The target is POP7, a protein subunit of ribonucleases P and MRP from Saccharomyces cerevisiae.

Target sequence: MALKKNTHNKSTKRVTKHPSLKTLTHKQIHTTIFVKSTTPYVSALKRINKFLDSVHKQGSSYVAVLGMGKAVEKTLALGCHFQDQKNKKIEVYTKTIEVLDEVITEGQADIDMESDVEDDDKETQLKKRAVSGVELRIYV

Starting antibody Fv, numbered sequentially along each chain: VH: QVQLVQSGAEVKKPGASVKVSCKASGYTSTYYLINWVRQAPGQGLEWMGDILRVDGSAQYDKKFQGRVTMTRDTSISTAYMELSRLRSDDTAVYYCARLEIEYYGIGGVMVWGQGTTVTVSS VL: DIQMTQSPSFLSASVGDRVTITCRASQGIYFELAWYQQKPEKAPKRLIYAADDLQSGVPSRFSGSGSGTEFTLTISSLQPEDFATYYCQQESGPPYTFGQGTKLEIK

Predicted starting complex, target first:
Amino acid sequence: MALKKNTHNKSTKRVTKHPSLKTLTHKQIHTTIFVKSTTPYVSALKRINKFLDSVHKQGSSYVAVLGMGKAVEKTLALGCHFQDQKNKKIEVYTKTIEVLDEVITEGQADIDMESDVEDDDKETQLKKRAVSGVELRIYV
Amino acid sequence: QVQLVQSGAEVKKPGASVKVSCKASGYTSTYYLINWVRQAPGQGLEWMGDILRVDGSAQYDKKFQGRVTMTRDTSISTAYMELSRLRSDDTAVYYCARLEIEYYGIGGVMVWGQGTTVTVSS
Amino acid sequence: DIQMTQSPSFLSASVGDRVTITCRASQGIYFELAWYQQKPEKAPKRLIYAADDLQSGVPSRFSGSGSGTEFTLTISSLQPEDFATYYCQQESGPPYTFGQGTKLEIK
Repeated sequence: MALKKNTHNKSTKRVTKHPSLKTLTHKQIHTTIFVKSTTPYVSALKRINKFLDSVHKQGSSYVAVLGMGKAVEKTLALGCHFQDQKNKKIEVYTKTIEVLDEVITEGQADIDMESDVEDDDKETQLKKRAVSGVELRIYV
Repeated sequence: QVQLVQSGAEVKKPGASVKVSCKASGYTSTYYLINWVRQAPGQGLEWMGDILRVDGSAQYDKKFQGRVTMTRDTSISTAYMELSRLRSDDTAVYYCARLEIEYYGIGGVMVWGQGTTVTVSS
Repeated sequence: DIQMTQSPSFLSASVGDRVTITCRASQGIYFELAWYQQKPEKAPKRLIYAADDLQSGVPSRFSGSGSGTEFTLTISSLQPEDFATYYCQQESGPPYTFGQGTKLEIK
């Protein structure tokens, strides 16, 4: 239960493992790119160009690029690049997706060094949250 | 950390069926693809098909169409591959491989099961 | 179906050598190729996807190149743990076929 600081001595780390992509199909796996805030911009450019070369085989005229949360700015910058420098048709849609967070709660991780907390006392929880972002469509 | 644990070795007679399970233990996402790949003794890898966890849609190599069924039970994080009308040349190690389809699509994390040996002998 | 042909089928090399393995597709597959390593009695491990993108956790001495119909896997300085069988797999369309394998042995 969340209180102000009431989980005394516990440390909680939020680790986002995987966005929930309930609409992806087999074909969409090959035409959809996710951009993380940690994804190097040049790496994302390279990947988008590779996908644009083959997207027609999947029956699509565009590559979808998903940027959620902190990645939104980078995703929009990628869109601007393809629109301005590559003269591509671009569409931008807002998206909200569910993500699963792995929340690790360890008494030993608090490092108060009581050390009476066994490793088996680690608590892992999966929590859903909604994350807003953008879907960028880059047309061939 | 996800591990894939497959069901144990099977010995079958020609004409029988086998159902191999592939259970994810530990944390698991809801967006992944399970591939099934087999390897006959001393031979290379052979892709059999895959199943998308989110909707259960599957696709198979034409070689196995009509004999293979891939399913999953999302409530226990388990995928299944059933191969019917077994022949001696179905003797192989059967692997499941989970591809997380987040971030770069096919470039996601890939985890393999330990393999299940299926022996078909008369 | 797309046939994948690896060469050589066997390769003998010494620790420290630069090793190159080639994979040819029977039709154009753009960049849609993966490389796998398999050690005896073990499941395969994916090293490279999309022709030249290194899988997380794979040492940088592994690299891939190529597009269209011809692809290469390069190990820049062979290490003892690299002796294994290597497979390419096309990711262009089902069935996602593998090459026949290249066994890399200690010289």

Every structure and outcome described here is a computed prediction, not an experimental measurement.

The first trial puts leucine in place of heavy-chain Thr30, which grazes target Ser20, and asparagine in place of heavy-chain Glu102, which rests on target His18 and Pro19. The pair is predicted to be neutral, so the starting design remains the parent, the best design so far. Leu30 reaches target Leu100 while Asn102 keeps only target Pro19, perhaps an even trade.

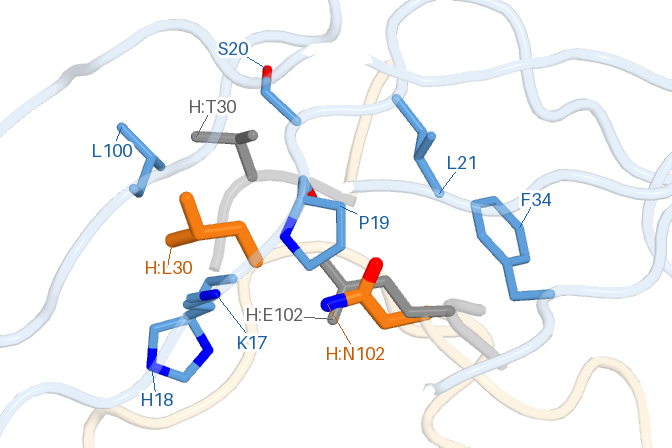
Asparagine (orange) in place of heavy-chain Glu102 (gray) and leucine (orange) in place of heavy-chain Thr30 (gray), with target residues including His18, Pro19 and Leu100 in blue. Throughout, dashed lines are the polar contacts of just the one model drawn; the description keeps to bonds found in a majority of the models.

Trial 2 tries tryptophan in place of heavy-chain Glu100, which has no stable contact, and leucine in place of heavy-chain Ile101, which touches target Leu24 and Ile29. Together they are predicted to be harmless. The binder shifts: Trp100 meets target Leu100 and Leu126, but Leu101 retains only target Ile29, and a light-chain salt bridge to target Lys46 disappears, possibly cancelling the gain.

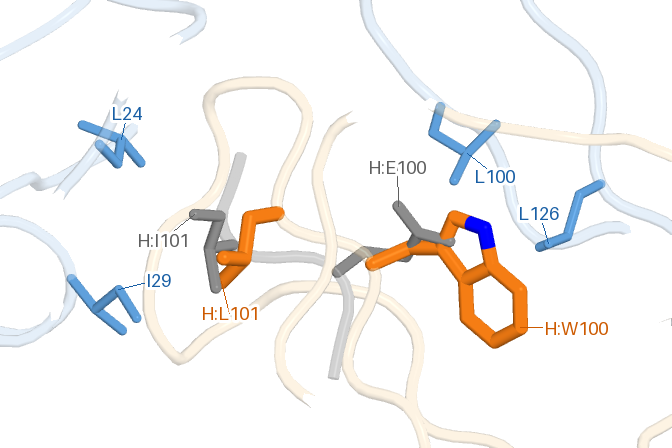
Tryptophan and leucine in place of heavy-chain Glu100 and Ile101, with target Leu24, Ile29, Leu100 and Leu126, the parent overlaid on the new pose.

Heavy-chain Tyr31 lies along target residues Pro19 to Lys22, hydrogen-bonding to the backbone of Leu21 and Lys22. Trial 3 puts tryptophan in place of both this tyrosine and heavy-chain Glu102, the neighbor of target His18 and Pro19. The change is predicted to be neutral, but the modelled complex is too uncertain to interpret.

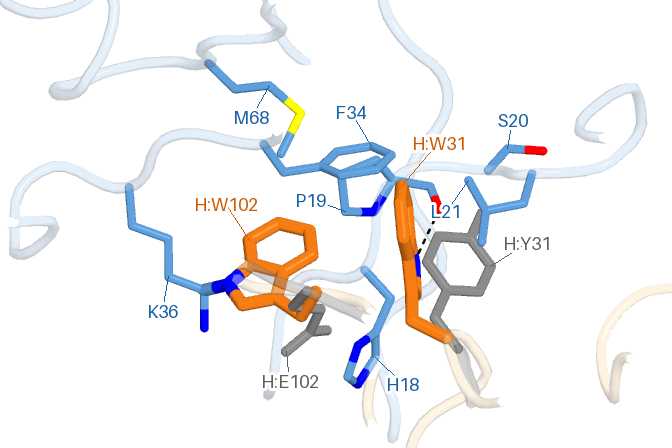
Tryptophans in place of heavy-chain Tyr31 and Glu102, with target His18 to Leu21, the parent overlaid on the new pose.

Trial 4 tests phenylalanine in place of the same Tyr31, with threonine in place of heavy-chain Ala58, which lacks a steady contact. These mutations are predicted to be harmless. Phe31 keeps the packing but, lacking a hydroxyl, loses the hydrogen bonds, while Thr58 brushes target His26. Those bonds may therefore contribute little.

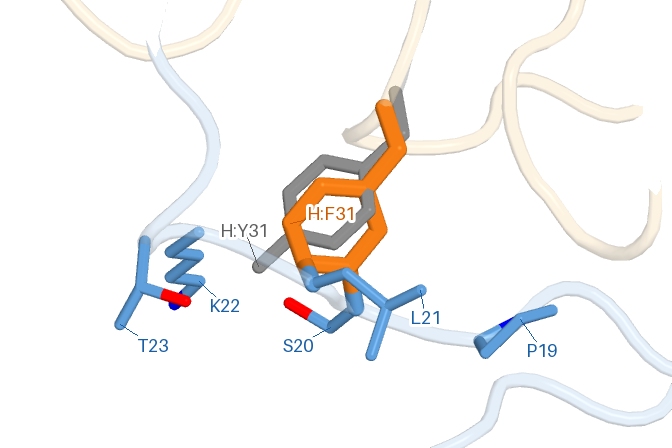
Phenylalanine in place of heavy-chain Tyr31, with target Pro19 to Thr23.

Trial 5 combines tyrosine in place of heavy-chain Glu102, beside target His18 and Pro19, with glutamine in place of light-chain Tyr49, a framework residue grazing target Arg47. The predicted effect is neutral. Tyr102 touches only target Pro19 and Gln49 still grazes the arginine, so the new ring seems to add little.

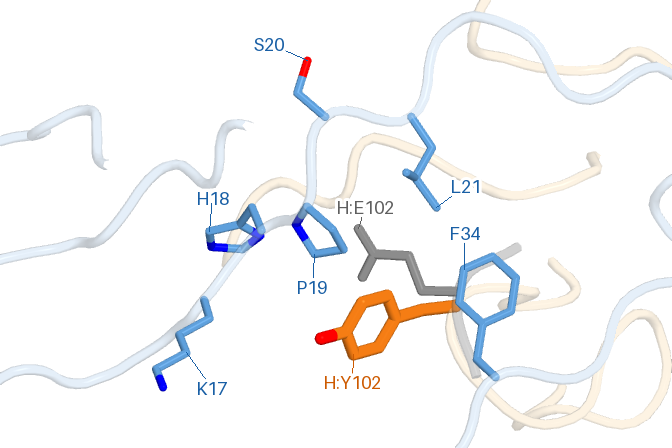
Tyrosine in place of heavy-chain Glu102, with target His18, Pro19 and Phe34.

In trial 6, tryptophan in place of heavy-chain Tyr31, along target Pro19 to Lys22, accompanies isoleucine in place of heavy-chain Gln59, which leans on target His26. This is predicted to be slightly deleterious. No reliable arrangement emerges to show which mutation is responsible.

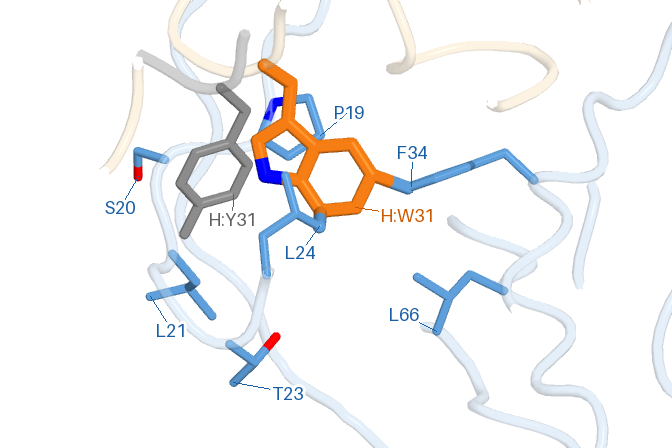
Tryptophan in place of heavy-chain Tyr31, with target Pro19, Ser20 and Leu21.

Trial 7 makes one mutation against that same target loop, serine in place of heavy-chain Tyr31. It is predicted to be beneficial, and this design becomes the parent. Ser31 only skims target Leu21, and heavy-chain Leu33 loses its packing against target His26. Lost contacts hardly explain a gain, though removing a bulky ring may let neighboring loops settle better.

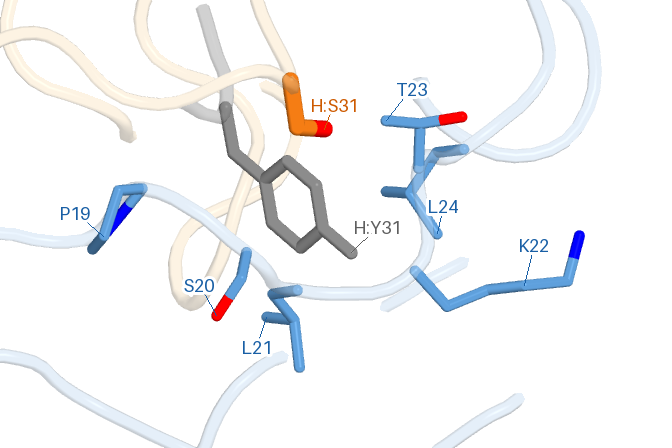
Serine in place of heavy-chain Tyr31, with target Pro19 to Leu24.

Heavy-chain Glu102 now touches target His18 and Leu21, hydrogen-bonding to the latter's backbone. Aspartate in its place, in trial 8, is predicted to be neutral. The shorter acid contacts target Pro19 and Leu21 without that bond, suggesting the bond is dispensable.

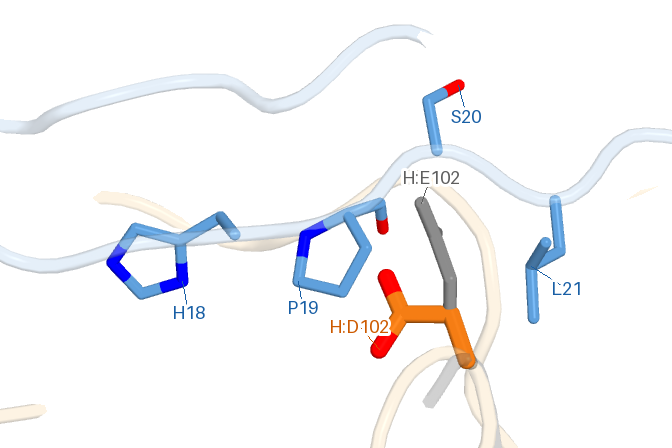
Aspartate in place of heavy-chain Glu102, with target His18 to Leu21.

Trial 9 puts proline in place of heavy-chain Ile106, which lightly touches target Ile29, His30 and Phe51. The prediction is that this is probably harmful. Proline makes no lasting contact, and the salt bridge from light-chain Asp53 to target Arg47 is lost, perhaps because the rigid residue alters how the binder sits.

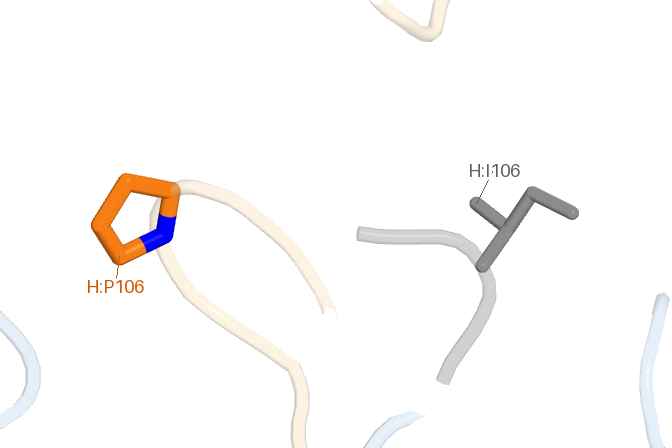
Proline in place of heavy-chain Ile106, the parent overlaid on the new pose, with no target residue near enough to draw.

Trial 10 brings leucine in place of heavy-chain Tyr103, which lies against target His18 and Phe34, and tryptophan in place of light-chain Ser92, which hydrogen-bonds to target Lys57 and Gln58. The combination is predicted to be deleterious. Leu103 loses target Phe34, Trp92 meets target Ser54 and Lys57 without hydrogen bonds, and light-chain Glu32 loses its bonds to both. Either the missing ring or the disrupted polar network could be responsible.

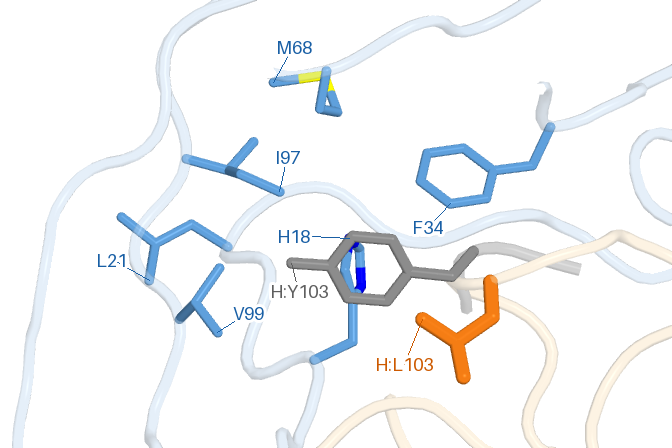
Leucine in place of heavy-chain Tyr103, with target His18, Leu21 and Phe34.

Trial 11 introduces serine in place of heavy-chain Gly105, which just reaches target Ile29 and Phe34. It is predicted to be harmless. Serine nestles against target Ile29 and hydrogen-bonds to the backbone of target Thr32, but lost light-chain bonds to target His56 and Lys57 may offset this.

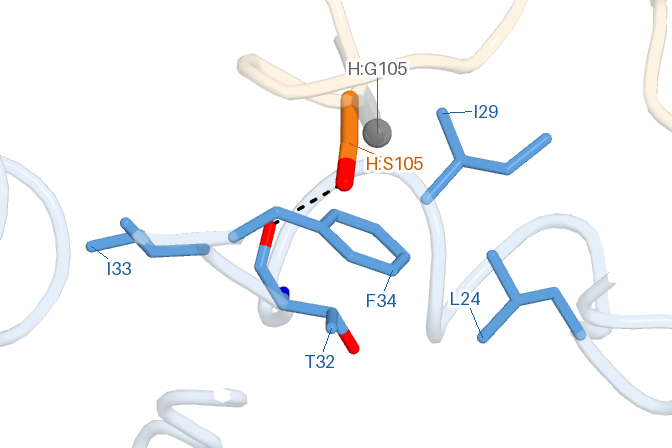
Serine in place of heavy-chain Gly105, with target Ile29, Thr32 and Phe34.

Trial 12 pairs asparagine in place of heavy-chain Ser31, which skims target Leu21, with threonine in place of heavy-chain Ala58, still without a steady contact. The pair is predicted to be helpful, and both enter the parent. Asn31 hydrogen-bonds to target Ser20 and the backbone of target Lys22. Thr58 brushes target His26, which gains a hydrogen bond from heavy-chain Ser57. A compact amide plausibly suits the target loop's polar groups, although neither mutation is tested alone.

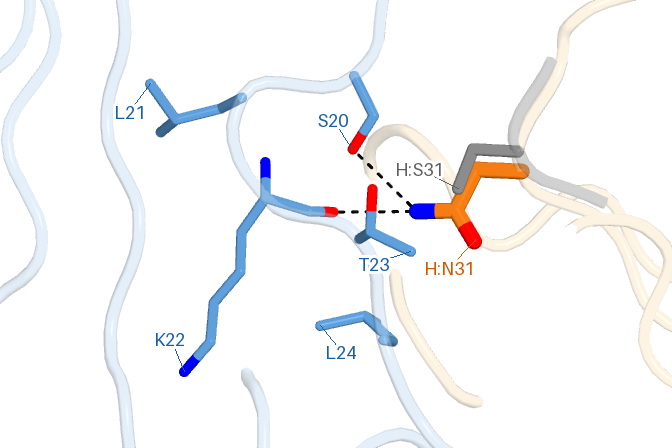
Asparagine in place of heavy-chain Ser31, with target Ser20 to Leu24.

Trial 13 uses leucine in place of heavy-chain Ile101, which touches target Leu24 and Ile29, and valine in place of light-chain Ile29, which has no regular target partner. The result is predicted to be beneficial and becomes the parent. Leu101 keeps only target Ile29 and Val29 gains no contact, so the interface offers no clear explanation.

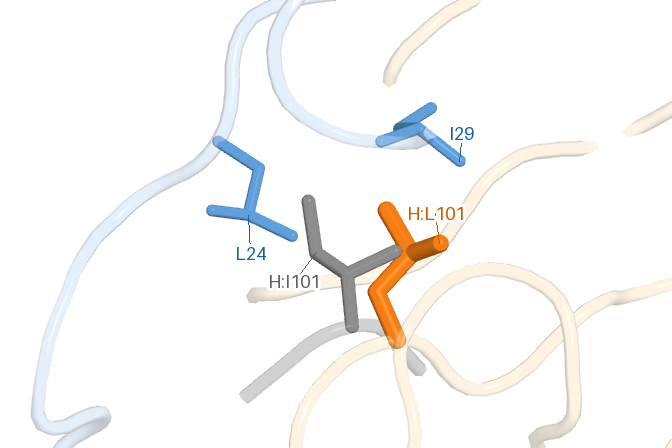
Leucine in place of heavy-chain Ile101, with target Leu24 and Ile29.

Trial 14 puts threonine in place of heavy-chain Gln59, against target His26, and tyrosine in place of light-chain Asp52, which forms a salt bridge with target Lys50. This is predicted to be severely harmful, and the binder cannot be placed reliably. Removing an acid from a positively charged patch is a plausible cause, but losing the glutamine may also matter.

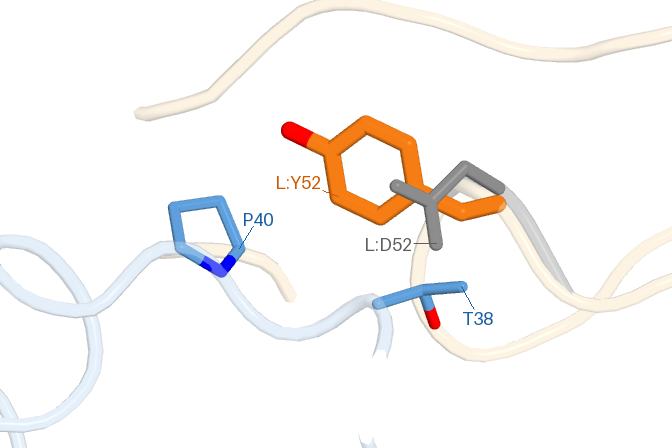
Tyrosine in place of light-chain Asp52, with target Thr38 and Pro40, the parent overlaid on the new pose.

Trial 15 has asparagine in place of heavy-chain Leu33, which grazes target His26 and Ile29, and leucine in place of light-chain Tyr30, which covers target Asp53, Ser54, His56 and Lys57 and hydrogen-bonds to the histidine. The predicted effect is strongly deleterious. With no trustworthy structure, one can only suspect the loss of the tyrosine's broad contact, or a polar amide where a hydrophobic side chain fitted.

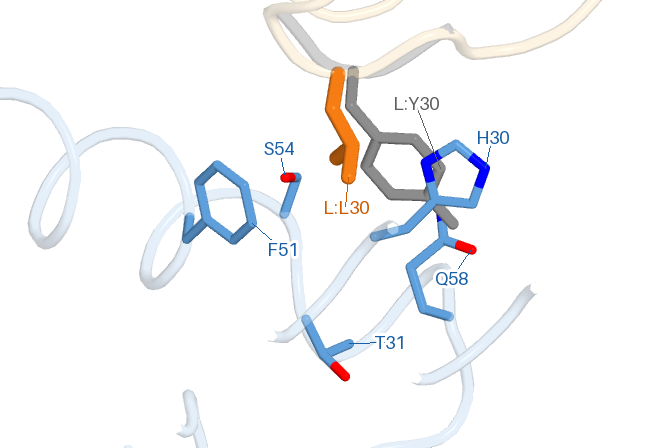
Leucine in place of light-chain Tyr30, with target Phe51, Ser54 and Gln58, the parent overlaid on the new pose.

Trial 16 revisits proline in place of heavy-chain Ile106, which now rests on target Ile29. In this parent it is predicted to be neutral. Proline again lacks a stable contact, but heavy-chain Leu33 and Leu101 pick up target Ile29 and Leu24, respectively, and may compensate. The same mutation can evidently fare differently in different parents.

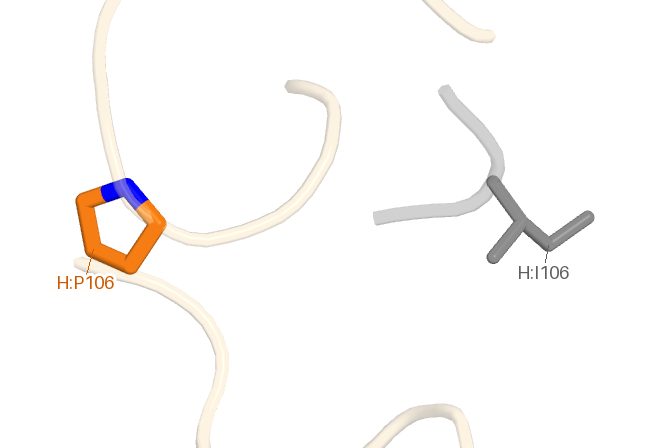
Proline in place of heavy-chain Ile106, the parent overlaid on the new pose, with no target residue within drawing range.

Trial 17 tries histidine in place of heavy-chain Gln59, against target His26, and arginine in place of heavy-chain Leu101, against target Ile29. Together they are predicted to be very harmful, and the complex has no dependable geometry. A charge at a hydrophobic contact is probably costly, though the histidine cannot be excluded as a cause.

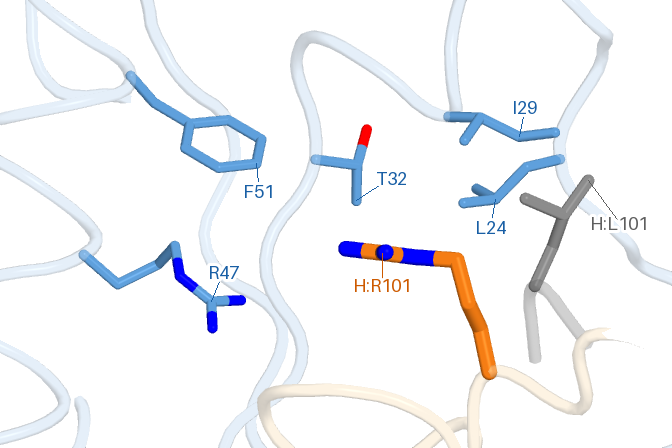
Arginine in place of heavy-chain Leu101, with target Leu24, Ile29 and Arg47.

Trial 18 sets threonine in place of heavy-chain Ser57, which brushes target His26, and isoleucine in place of heavy-chain Tyr103, which spans target His18 and Lys36. The change is predicted to be deleterious. Thr57 behaves much like serine, whereas Ile103 loses target His18. As in trial 10, an aliphatic side chain seems unable to match the ring's reach.

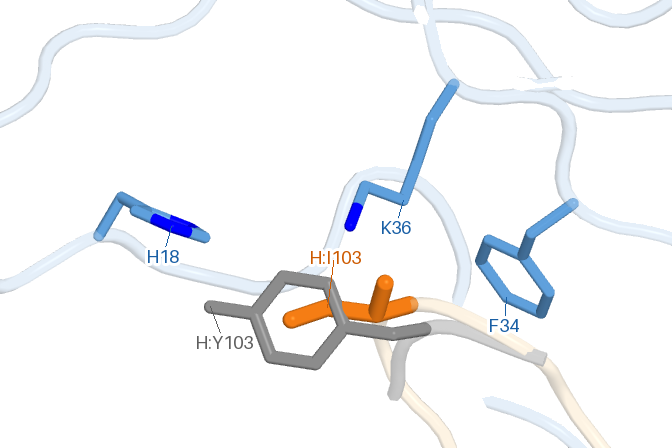
Isoleucine in place of heavy-chain Tyr103, with target His18, Phe34 and Lys36.

Trial 19 puts threonine in place of heavy-chain Val54, against target Thr23, and leucine in place of heavy-chain Ile106, against target Ile29. The pair is predicted to be slightly helpful and is kept. Thr54 preserves its contact, while Leu106 has no steady one. Heavy-chain Leu33 takes up target Ile29 and light-chain Glu32 hydrogen-bonds to target His30, so the small gain may be indirect.

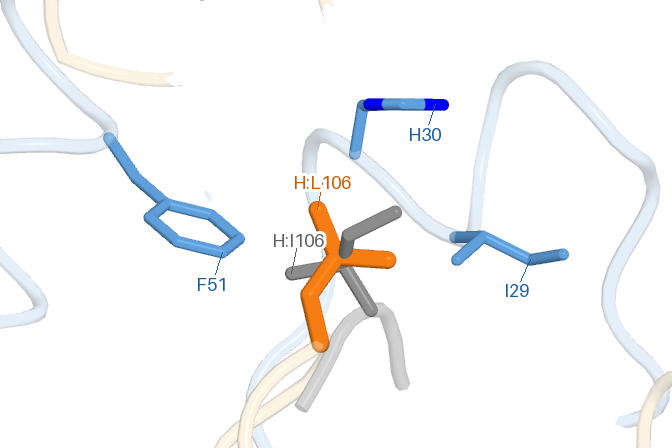
Leucine in place of heavy-chain Ile106, with target Ile29, His30 and Phe51.

This design is the best overall, carrying heavy-chain Asn31, Thr54, Thr58, Leu101 and Leu106 and light-chain Val29. It is predicted to be far better than the start, with moderate confidence in its interface.

Final sequence: VH: QVQLVQSGAEVKKPGASVKVSCKASGYTSTNYLINWVRQAPGQGLEWMGDILRTDGSTQYDKKFQGRVTMTRDTSISTAYMELSRLRSDDTAVYYCARLELEYYGLGGVMVWGQGTTVTVSS VL: DIQMTQSPSFLSASVGDRVTITCRASQGVYFELAWYQQKPEKAPKRLIYAADDLQSGVPSRFSGSGSGTEFTLTISSLQPEDFATYYCQQESGPPYTFGQGTKLEIK

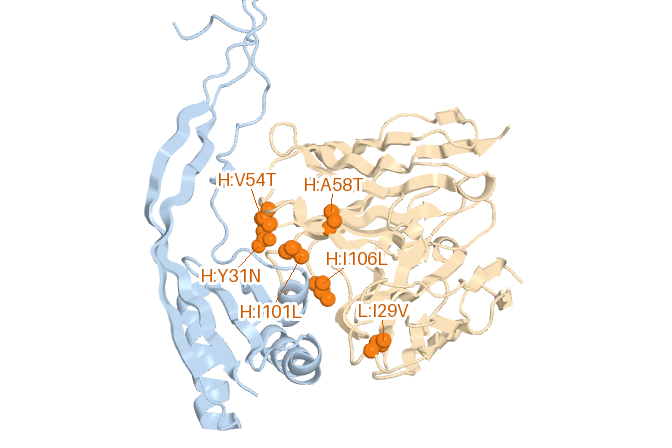
The final complex, with the target pale blue, the binder pale orange and the side chains that differ from the start as orange spheres.

Against POP7, the predictions favor a light chain that offers acids and hydrogen bonds to the target's helices. Light-chain Asp52 and Asp53 pair with the target's basic patch of Lys46, Arg47 and Lys50. The ring of light-chain Tyr30 and the small, polar light-chain Ser92 engage the region around target Lys57, while light-chain Glu32 and Tyr96 bond to target His30.

In the heavy chain, they favor a compact polar residue at 31 near target Ser20, a hydrophobic one at 101 against target Ile29, and tyrosine at 103 against target Lys36, with heavy-chain Asp50, Leu52 and Gln59 surrounding target His26. Heavy-chain position 102 tolerates varied side chains, and extra bulk there or at 31 brings no predicted benefit. The changes to avoid, all judged from paired mutations, are arginine at heavy-chain 101, asparagine at heavy-chain 33, tryptophan at light-chain 92, and the loss of heavy-chain Gln59 or Tyr103 or of light-chain Tyr30 or Asp52.